# Nanobody variants against a peptidase C39-like protein

The target is a peptidase C39-like domain-containing protein from Pseudomonadaceae.

Target sequence: MQALPVSNAAAALDYLGQTVVMELRWAAESTSTWGIYHVLGLVVPMAGVYESGHFLVMDAVNGGDFPDEIFWDTIRTLLPLNPHD

Starting nanobody, numbered sequentially along the chain: EVQLVESGGRLVRTGGSLRLSCAASGSLSSIYSMGWFRQAPGKEREVVALIVTSTSATWHADFVKGRFTISRDNAKNTVYLQMNSLKPEDTAVYYCAALDSRIQDFYWGQGTQVTVSS

In silico complex, binder last:
């Protein structure tokens, strides 16, 4: 299995409050989806409750009124953006 | 459709500099990021740098940190990659890419060859 950009809560904390570019690929799909997201929060995994950790995000381009969930195991590429002057 | 035309790739010596250009044209209303990928022979294509067109926020890969800089000029729809302190391992075909929110994927240019000699 290919190494994932985020595999635990400690790594995930580095992205909190940042805007990121993500490549997402769900297990049943052969192609990726790319988007830009604001990382608003995270939910840590807990055995028997939540099997996988995830981010709470707002889509920076097509965002609605509520955050979406993006599970860490769907993230293939994660690129934190730096504001330009 | 979106057209991306790269230019500027050539042979340079180790330690040299290059500036790549990418002009975008066509239906650009849903293009929210542009950038550069590269592919060396026998390797997978890898992202080098990206810029978000609305905010100018940028990202650069660690392997080019401090050496390459992506920018966008006042004439929108053109992005540049300033490449300094070039190394032989930077030898690759460099592709301009434009992220389209409608398809949630990149449009690609034809590529421009950069060759860094020792």
């Amino acid at each position: 299995m290919q190494a994932l950009p985020v595999s635990n809560a400690a790594a995930a904390l580095d992205y909190l409050g940042q805007t990121v570019v993500m490549e997402l690929r769900w297990a049943a799909e052969s192609t990726s989806t790319w988007g830009i997201y604001h990382v608003l929060g995270l939910v840590v995994p807990m055995a028997g409750v939540y099997e996988s950790g995830h981010f709470l995000v707002m889509d920076a381009v097509n965002g609605g009124d509520f955050p979406d969930e993006i599970f860490w195991d769907t993230i293939r590429t994660l690129l934190p953006l730096n504001p330009h002057d | 459709e979106v057209q991306l035309v790269e230019s500027g790739g050539r042979l340079v010596r180790t330690g040299g500099s290059l500036r790549l250009s990418c002009a975008a044209s066509g239906s650009l209303s849903s293009i929210y990021s542009m950038g550069w990928f590269r592919q060396a022979p026998g390797k997978e294509r890898e992202v080098v740098a990206l810029i978000v067109t609305s905010t100018s926020a940028t990202w650069h890969a660690d392997f080019v940190k401090g050496r390459f800089t992506i920018s966008r000029d006042n004439a929108k729809n053109t992005v540049y990659l300033q490449m300094n302190s070039l190394k032989p391992e930077d030898t690759a075909v460099y592709y301009c890419a434009a992220l389209d929110s409608r398809i949630q994927d990149f449009y690609w240019g034809q590529g421009t060859q950069v060759t860094v000699s020792s």

All structures and binding outcomes here are computed predictions, not measurements.

## Design 1

Q: What happens when the starting nanobody takes T55H and W59L, both in CDR2?

A: Predicted affinity stays about level, so neither change is kept. W59 rests against target L79 and P80; leucine preserves those contacts and adds V21 and L81. Binder position 55 only grazes the target either way. Binder F37 and T58 also gain contacts, yet these additions bring no net benefit.

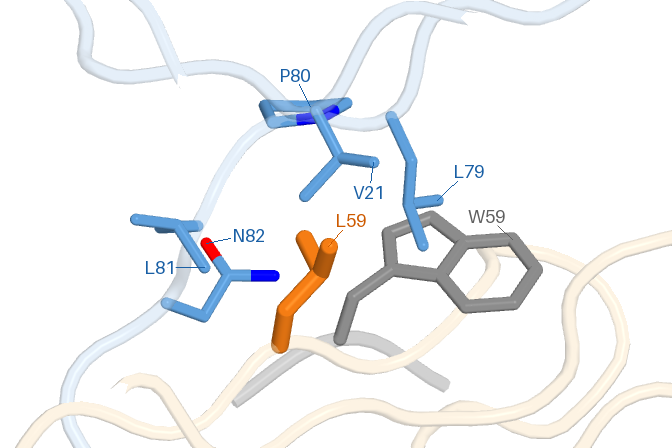
W59L beside target V21, L79, P80 and L81, with the old side chain gray, the new one orange and target residues blue. Each close-up shows one of several predicted models, with close polar atoms joined by dashes; the text follows the consensus of the predictions, so the two can differ.

## Design 2

Q: How does the starting nanobody fare with S33A in CDR1 and Q104R in CDR3?

A: It comes out ahead in the prediction and becomes the best design so far. Like glutamine, R104 lies against target T33 and makes a backbone hydrogen bond with W34, but its positive charge adds a salt bridge to target D59. S33A removes a faint contact with target I36. The salt bridge is a plausible contributor, although the two changes are not separated.

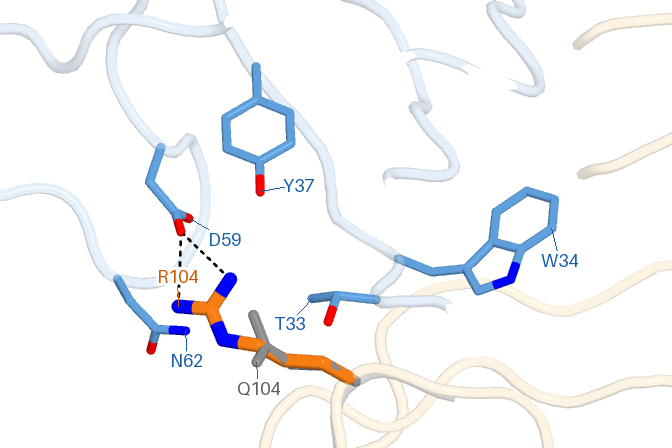
Q104R near target T33, W34, Y37 and D59.

## Design 3

Q: With S33A and Q104R carried forward, what follows from L50F in CDR2 and R104P?

A: Predicted affinity falls sharply, and the nanobody cannot be placed reliably. Binder L50 normally meets target V21 and L79, where a ring might fit poorly. Proline lacks both arginine's charge and a backbone NH, so it could disturb the pairing with target W34. Either change may be responsible.

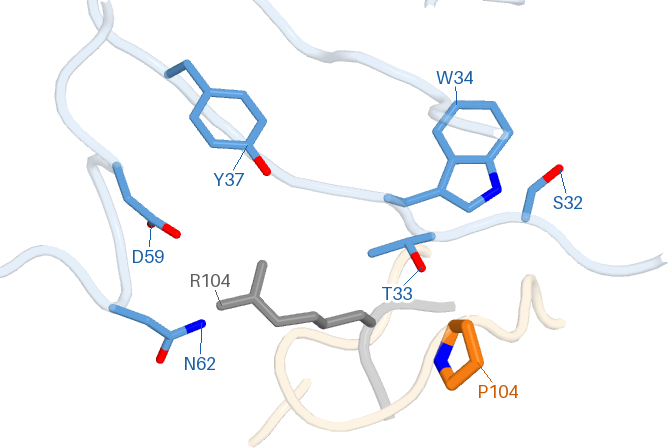
R104P with target T33, W34, Y37 and D59.

## Design 4

Q: What does L99F, in CDR3, do on its own?

A: It puts the design far behind in the prediction, with no dependable binding arrangement. Binder L99 sits against target W34. Since phenylalanine is also hydrophobic, its bulk or flat shape is the likely problem.

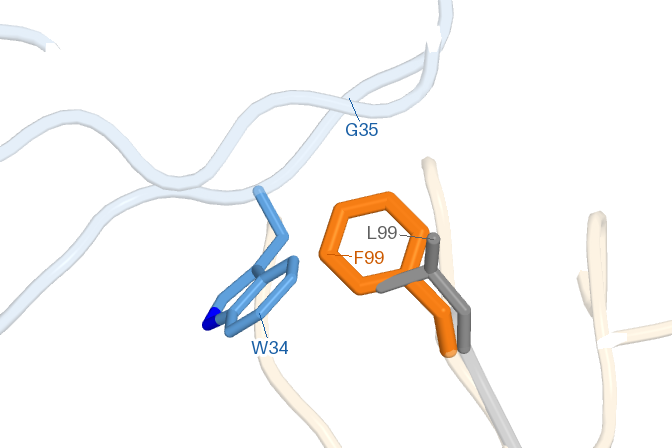
L99F laid onto the earlier pose, beside target W34 and G35.

## Design 5

Q: How does R104T compare with the best design so far?

A: Predicted affinity falls, so arginine stays. Threonine retains the contact with target T33 and the backbone bond to W34, but loses the salt bridge to D59. This suggests that the side chain matters beyond backbone pairing, and that a short, neutral one serves less well.

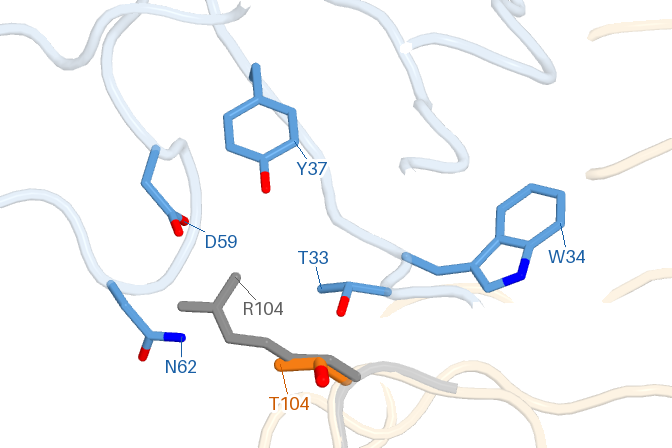
R104T near target T33, W34 and D59.

## Design 6

Q: What is the effect of Y32I in CDR1?

A: Predicted affinity rises, making this the best design so far. Both side chains touch target I36 and V61, while binder L50 loses its contact with target L79. The contacts alone do not explain the gain; a compact aliphatic group may suit this nonpolar patch better than tyrosine's ring and hydroxyl.

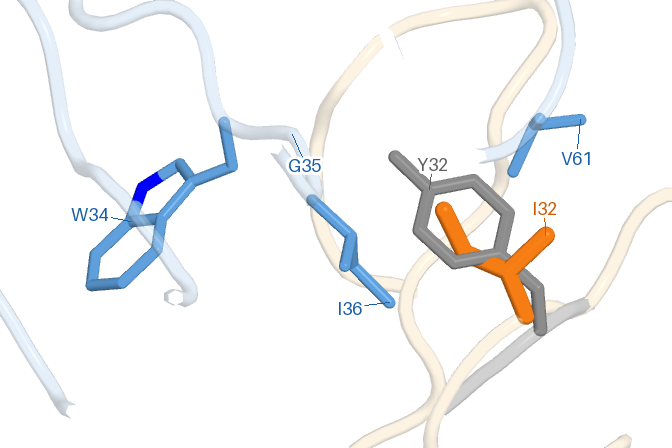
Y32I beside target I36 and V61.

## Design 7

Q: With Y32I now included, where do A57I in CDR2 and D105E in CDR3 leave the design?

A: Far behind in the prediction. Alanine brushes target residues L81 to H84, whereas isoleucine presses on L81. Binder position 105 shifts its marginal contact from target W34 to S32. Although binder F37 gains contact with target W34, the backbone bond between binder T58 and target N82 disappears. That loss may be costly, but cannot be assigned to either change.

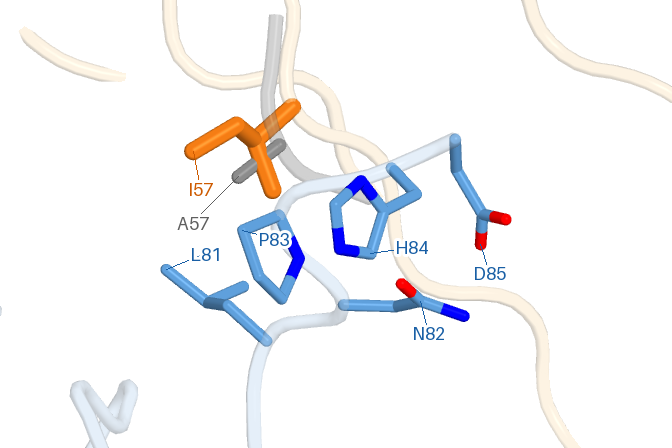
A57I along target residues L81 to D85.

## Design 8

Q: Does I32V alter predicted binding?

A: Hardly at all, and isoleucine is retained. Valine is one carbon smaller but still reaches target I36 and V61, so either branched side chain seems sufficient for this patch.

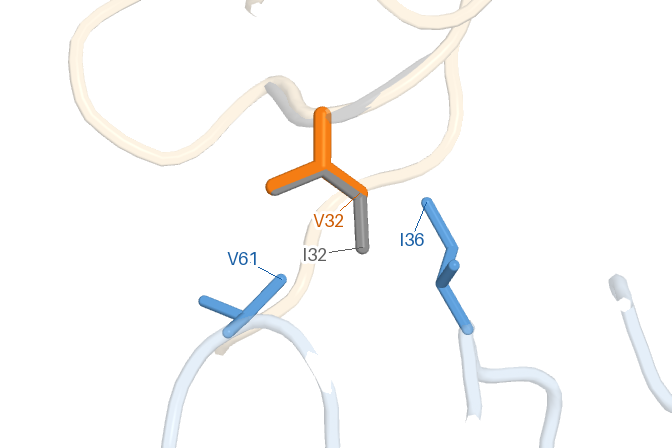
I32V beside target I36 and V61.

## Design 9

Q: What results from pairing W59M with L99W?

A: Predicted affinity falls steeply, and the nanobody docks differently. Binder position 99 leaves target W34 for T19, L81 and N82, hydrogen bonding to the last. Binder position 59 moves from target L79 and P80 to W34. Tryptophan may be too large for leucine's place, though methionine could also contribute.

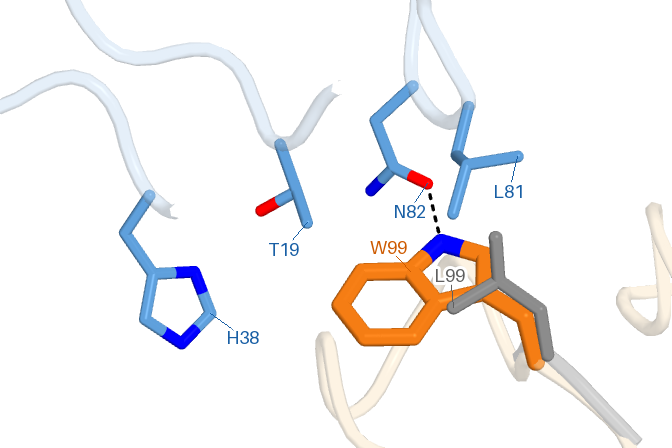
L99W near target T19, L81 and N82, with the old binder laid onto the new pose.

## Design 10

Q: How does L50V perform alongside S101R in CDR3?

A: The pair comes out far behind in the prediction, leaving the binding geometry uncertain. Beforehand, binder L50 contacts target V21, and binder S101 skims target V61. Valine might fall short of its partner, or arginine might crowd a nonpolar surface.

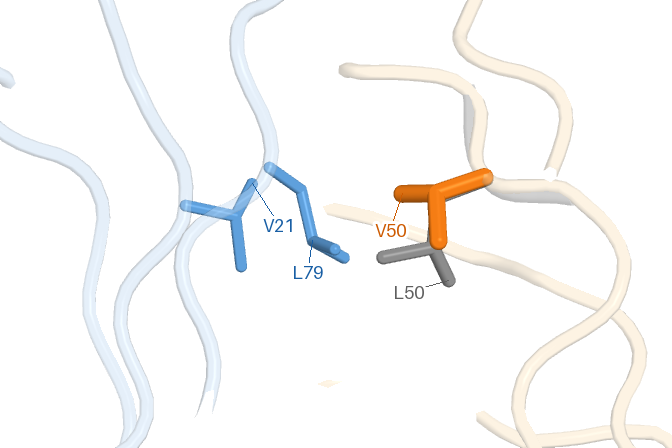
L50V laid onto the earlier pose, near target V21 and L79.

## Design 11

Q: What about L99V alone?

A: Predicted affinity falls a long way, and no convincing complex forms. Valine is shorter than leucine and branches closer to the backbone, so it may fail to reach target W34. Together with L99F, this points to a narrow requirement for shape.

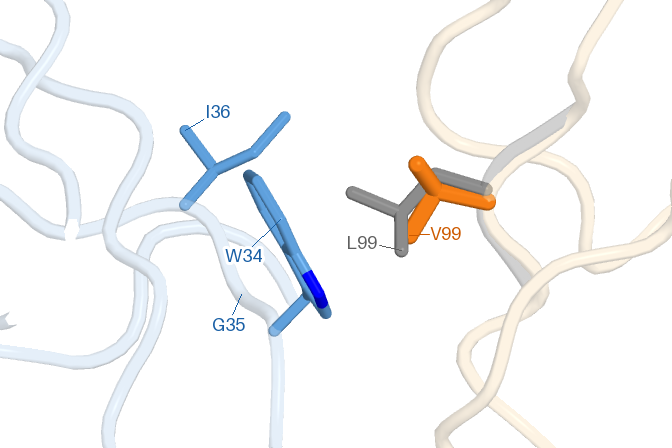
L99V laid onto the earlier pose, beside target W34, G35 and I36.

## Design 12

Q: What do the neighboring CDR2 changes S56D and A57V do?

A: They leave the design behind in the prediction. Valine makes fuller contact with target L81, N82 and P83, but aspartate gives up serine's contact with target H84. The cost could come from that loss, the new charge or the extra bulk.

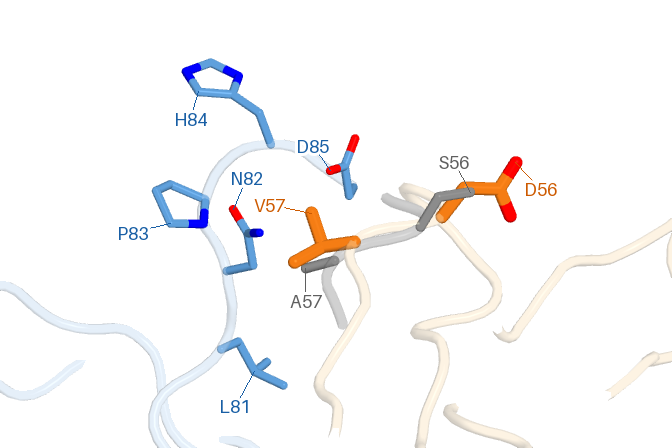
S56D and A57V along target residues L81 to D85.

## Design 13

Q: Where does S56Q combined with R104H rank?

A: Roughly level in predicted affinity, so the best design so far stands. Glutamine maintains contact with target H84. Histidine keeps the contact with target T33 and the backbone bond to W34, but lacks arginine's salt bridge to D59 and its current hydrogen bond to Y37. The salt bridge therefore appears dispensable here, perhaps because histidine fits well or S56Q compensates.

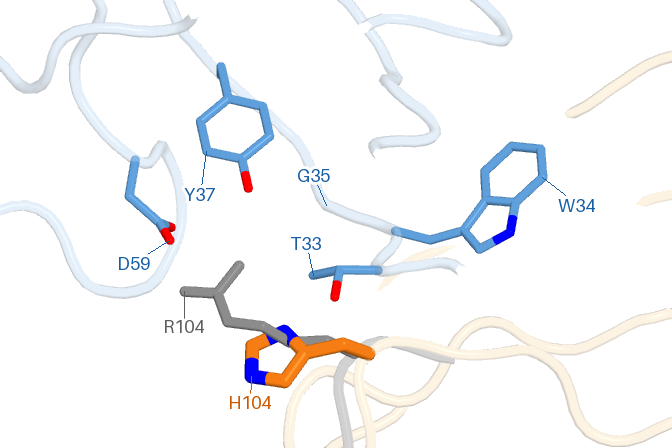
R104H near target T33, W34, Y37 and D59.

## Design 14

Q: How does the nanobody respond to I32L with L99Q?

A: Its predicted affinity falls heavily, and its placement becomes unreliable. Glutamine puts a polar amide where leucine meets target W34, a likely penalty given this position's sensitivity. I32L could also disturb the fit against target I36 and V61.

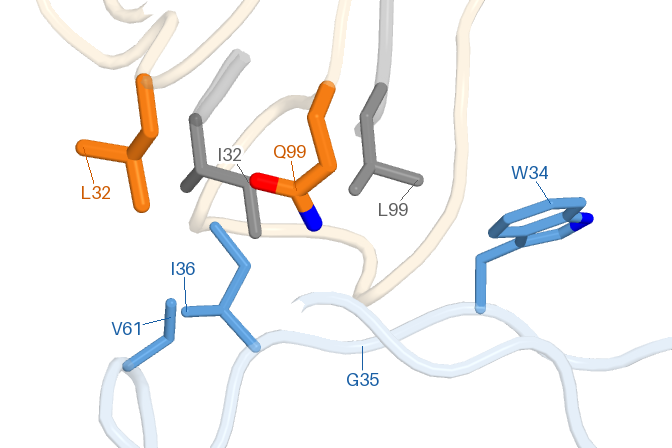
I32L and L99Q with target W34, I36 and V61.

## Design 15

Q: What is the outcome of L50I plus L99D?

A: This design trails far behind in the prediction and has no trustworthy docking. Burying aspartate's charge against target W34 would probably be costly. Isoleucine's different branching beside target V21 may matter too, but is not tested separately.

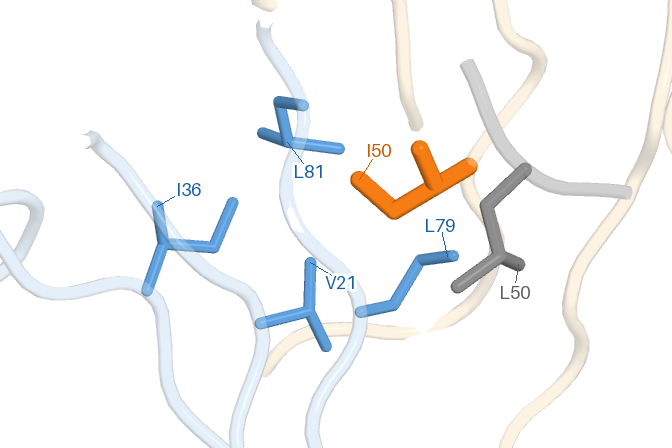
L50I with target V21, I36, L79 and L81.

## Design 16

Q: What happens when L50F accompanies F106V in CDR3?

A: Predicted affinity falls by a large margin. Binder position 50 trades target V21 for L79, and binder V52 loses target I36. Binder V106 still meets target W34, now joined by binder F37. Altered CDR2 packing, the smaller side chain at 106, or both may explain the fall.

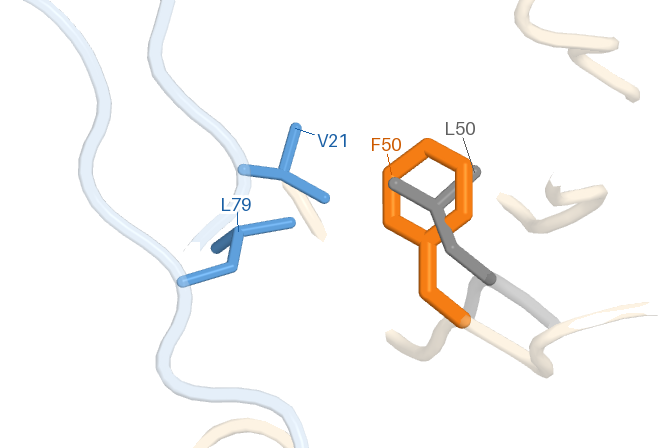
L50F beside target V21 and L79.

## The overall best and what the target favors

Design 6, carrying Y32I, S33A and Q104R, is the overall best. It comes out far ahead of the start in the prediction, with moderate confidence in its modelled interface.

Final sequence: EVQLVESGGRLVRTGGSLRLSCAASGSLSSIIAMGWFRQAPGKEREVVALIVTSTSATWHADFVKGRFTISRDNAKNTVYLQMNSLKPEDTAVYYCAALDSRIRDFYWGQGTQVTVSS

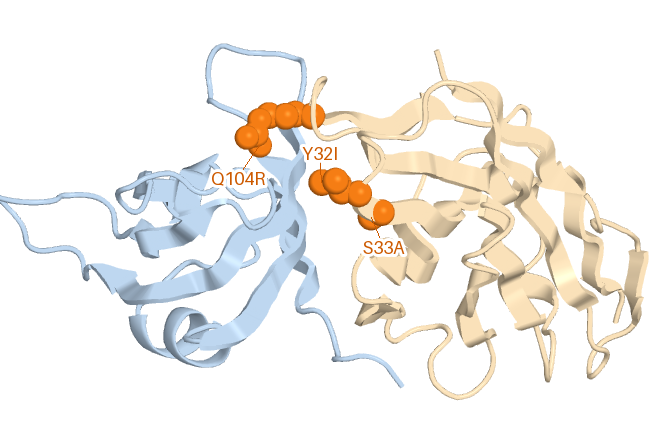
The final complex, with the target pale blue, the binder pale orange and the side chains that differ from the start as orange spheres.

The predictions favor closely fitted hydrophobic side chains, most clearly leucine at binder position 99 against target W34, which binder F106 also contacts. Phenylalanine or valine at 99 is enough to lower predicted affinity sharply, and pairs containing tryptophan, glutamine or aspartate there also fare badly. At binder position 32, isoleucine or valine suits target I36 and V61 better than tyrosine.

Binder position 104 pairs its backbone with target W34. Arginine adds bonds to target D59 and Y37, and histidine is comparable alongside S56Q. Threonine is disfavored, and proline probably is too.

Elsewhere, binder V47, L50, V52 and W59 cover the nonpolar surface of target V21, I36 and L79 to L81, while binder T58 bonds to the backbone of target N82. Position 59 tolerates leucine alongside T55H. The predictions favor keeping L50, a small residue at 57 and a neutral one at 56 beside target H84, although those preferences rest entirely on paired changes.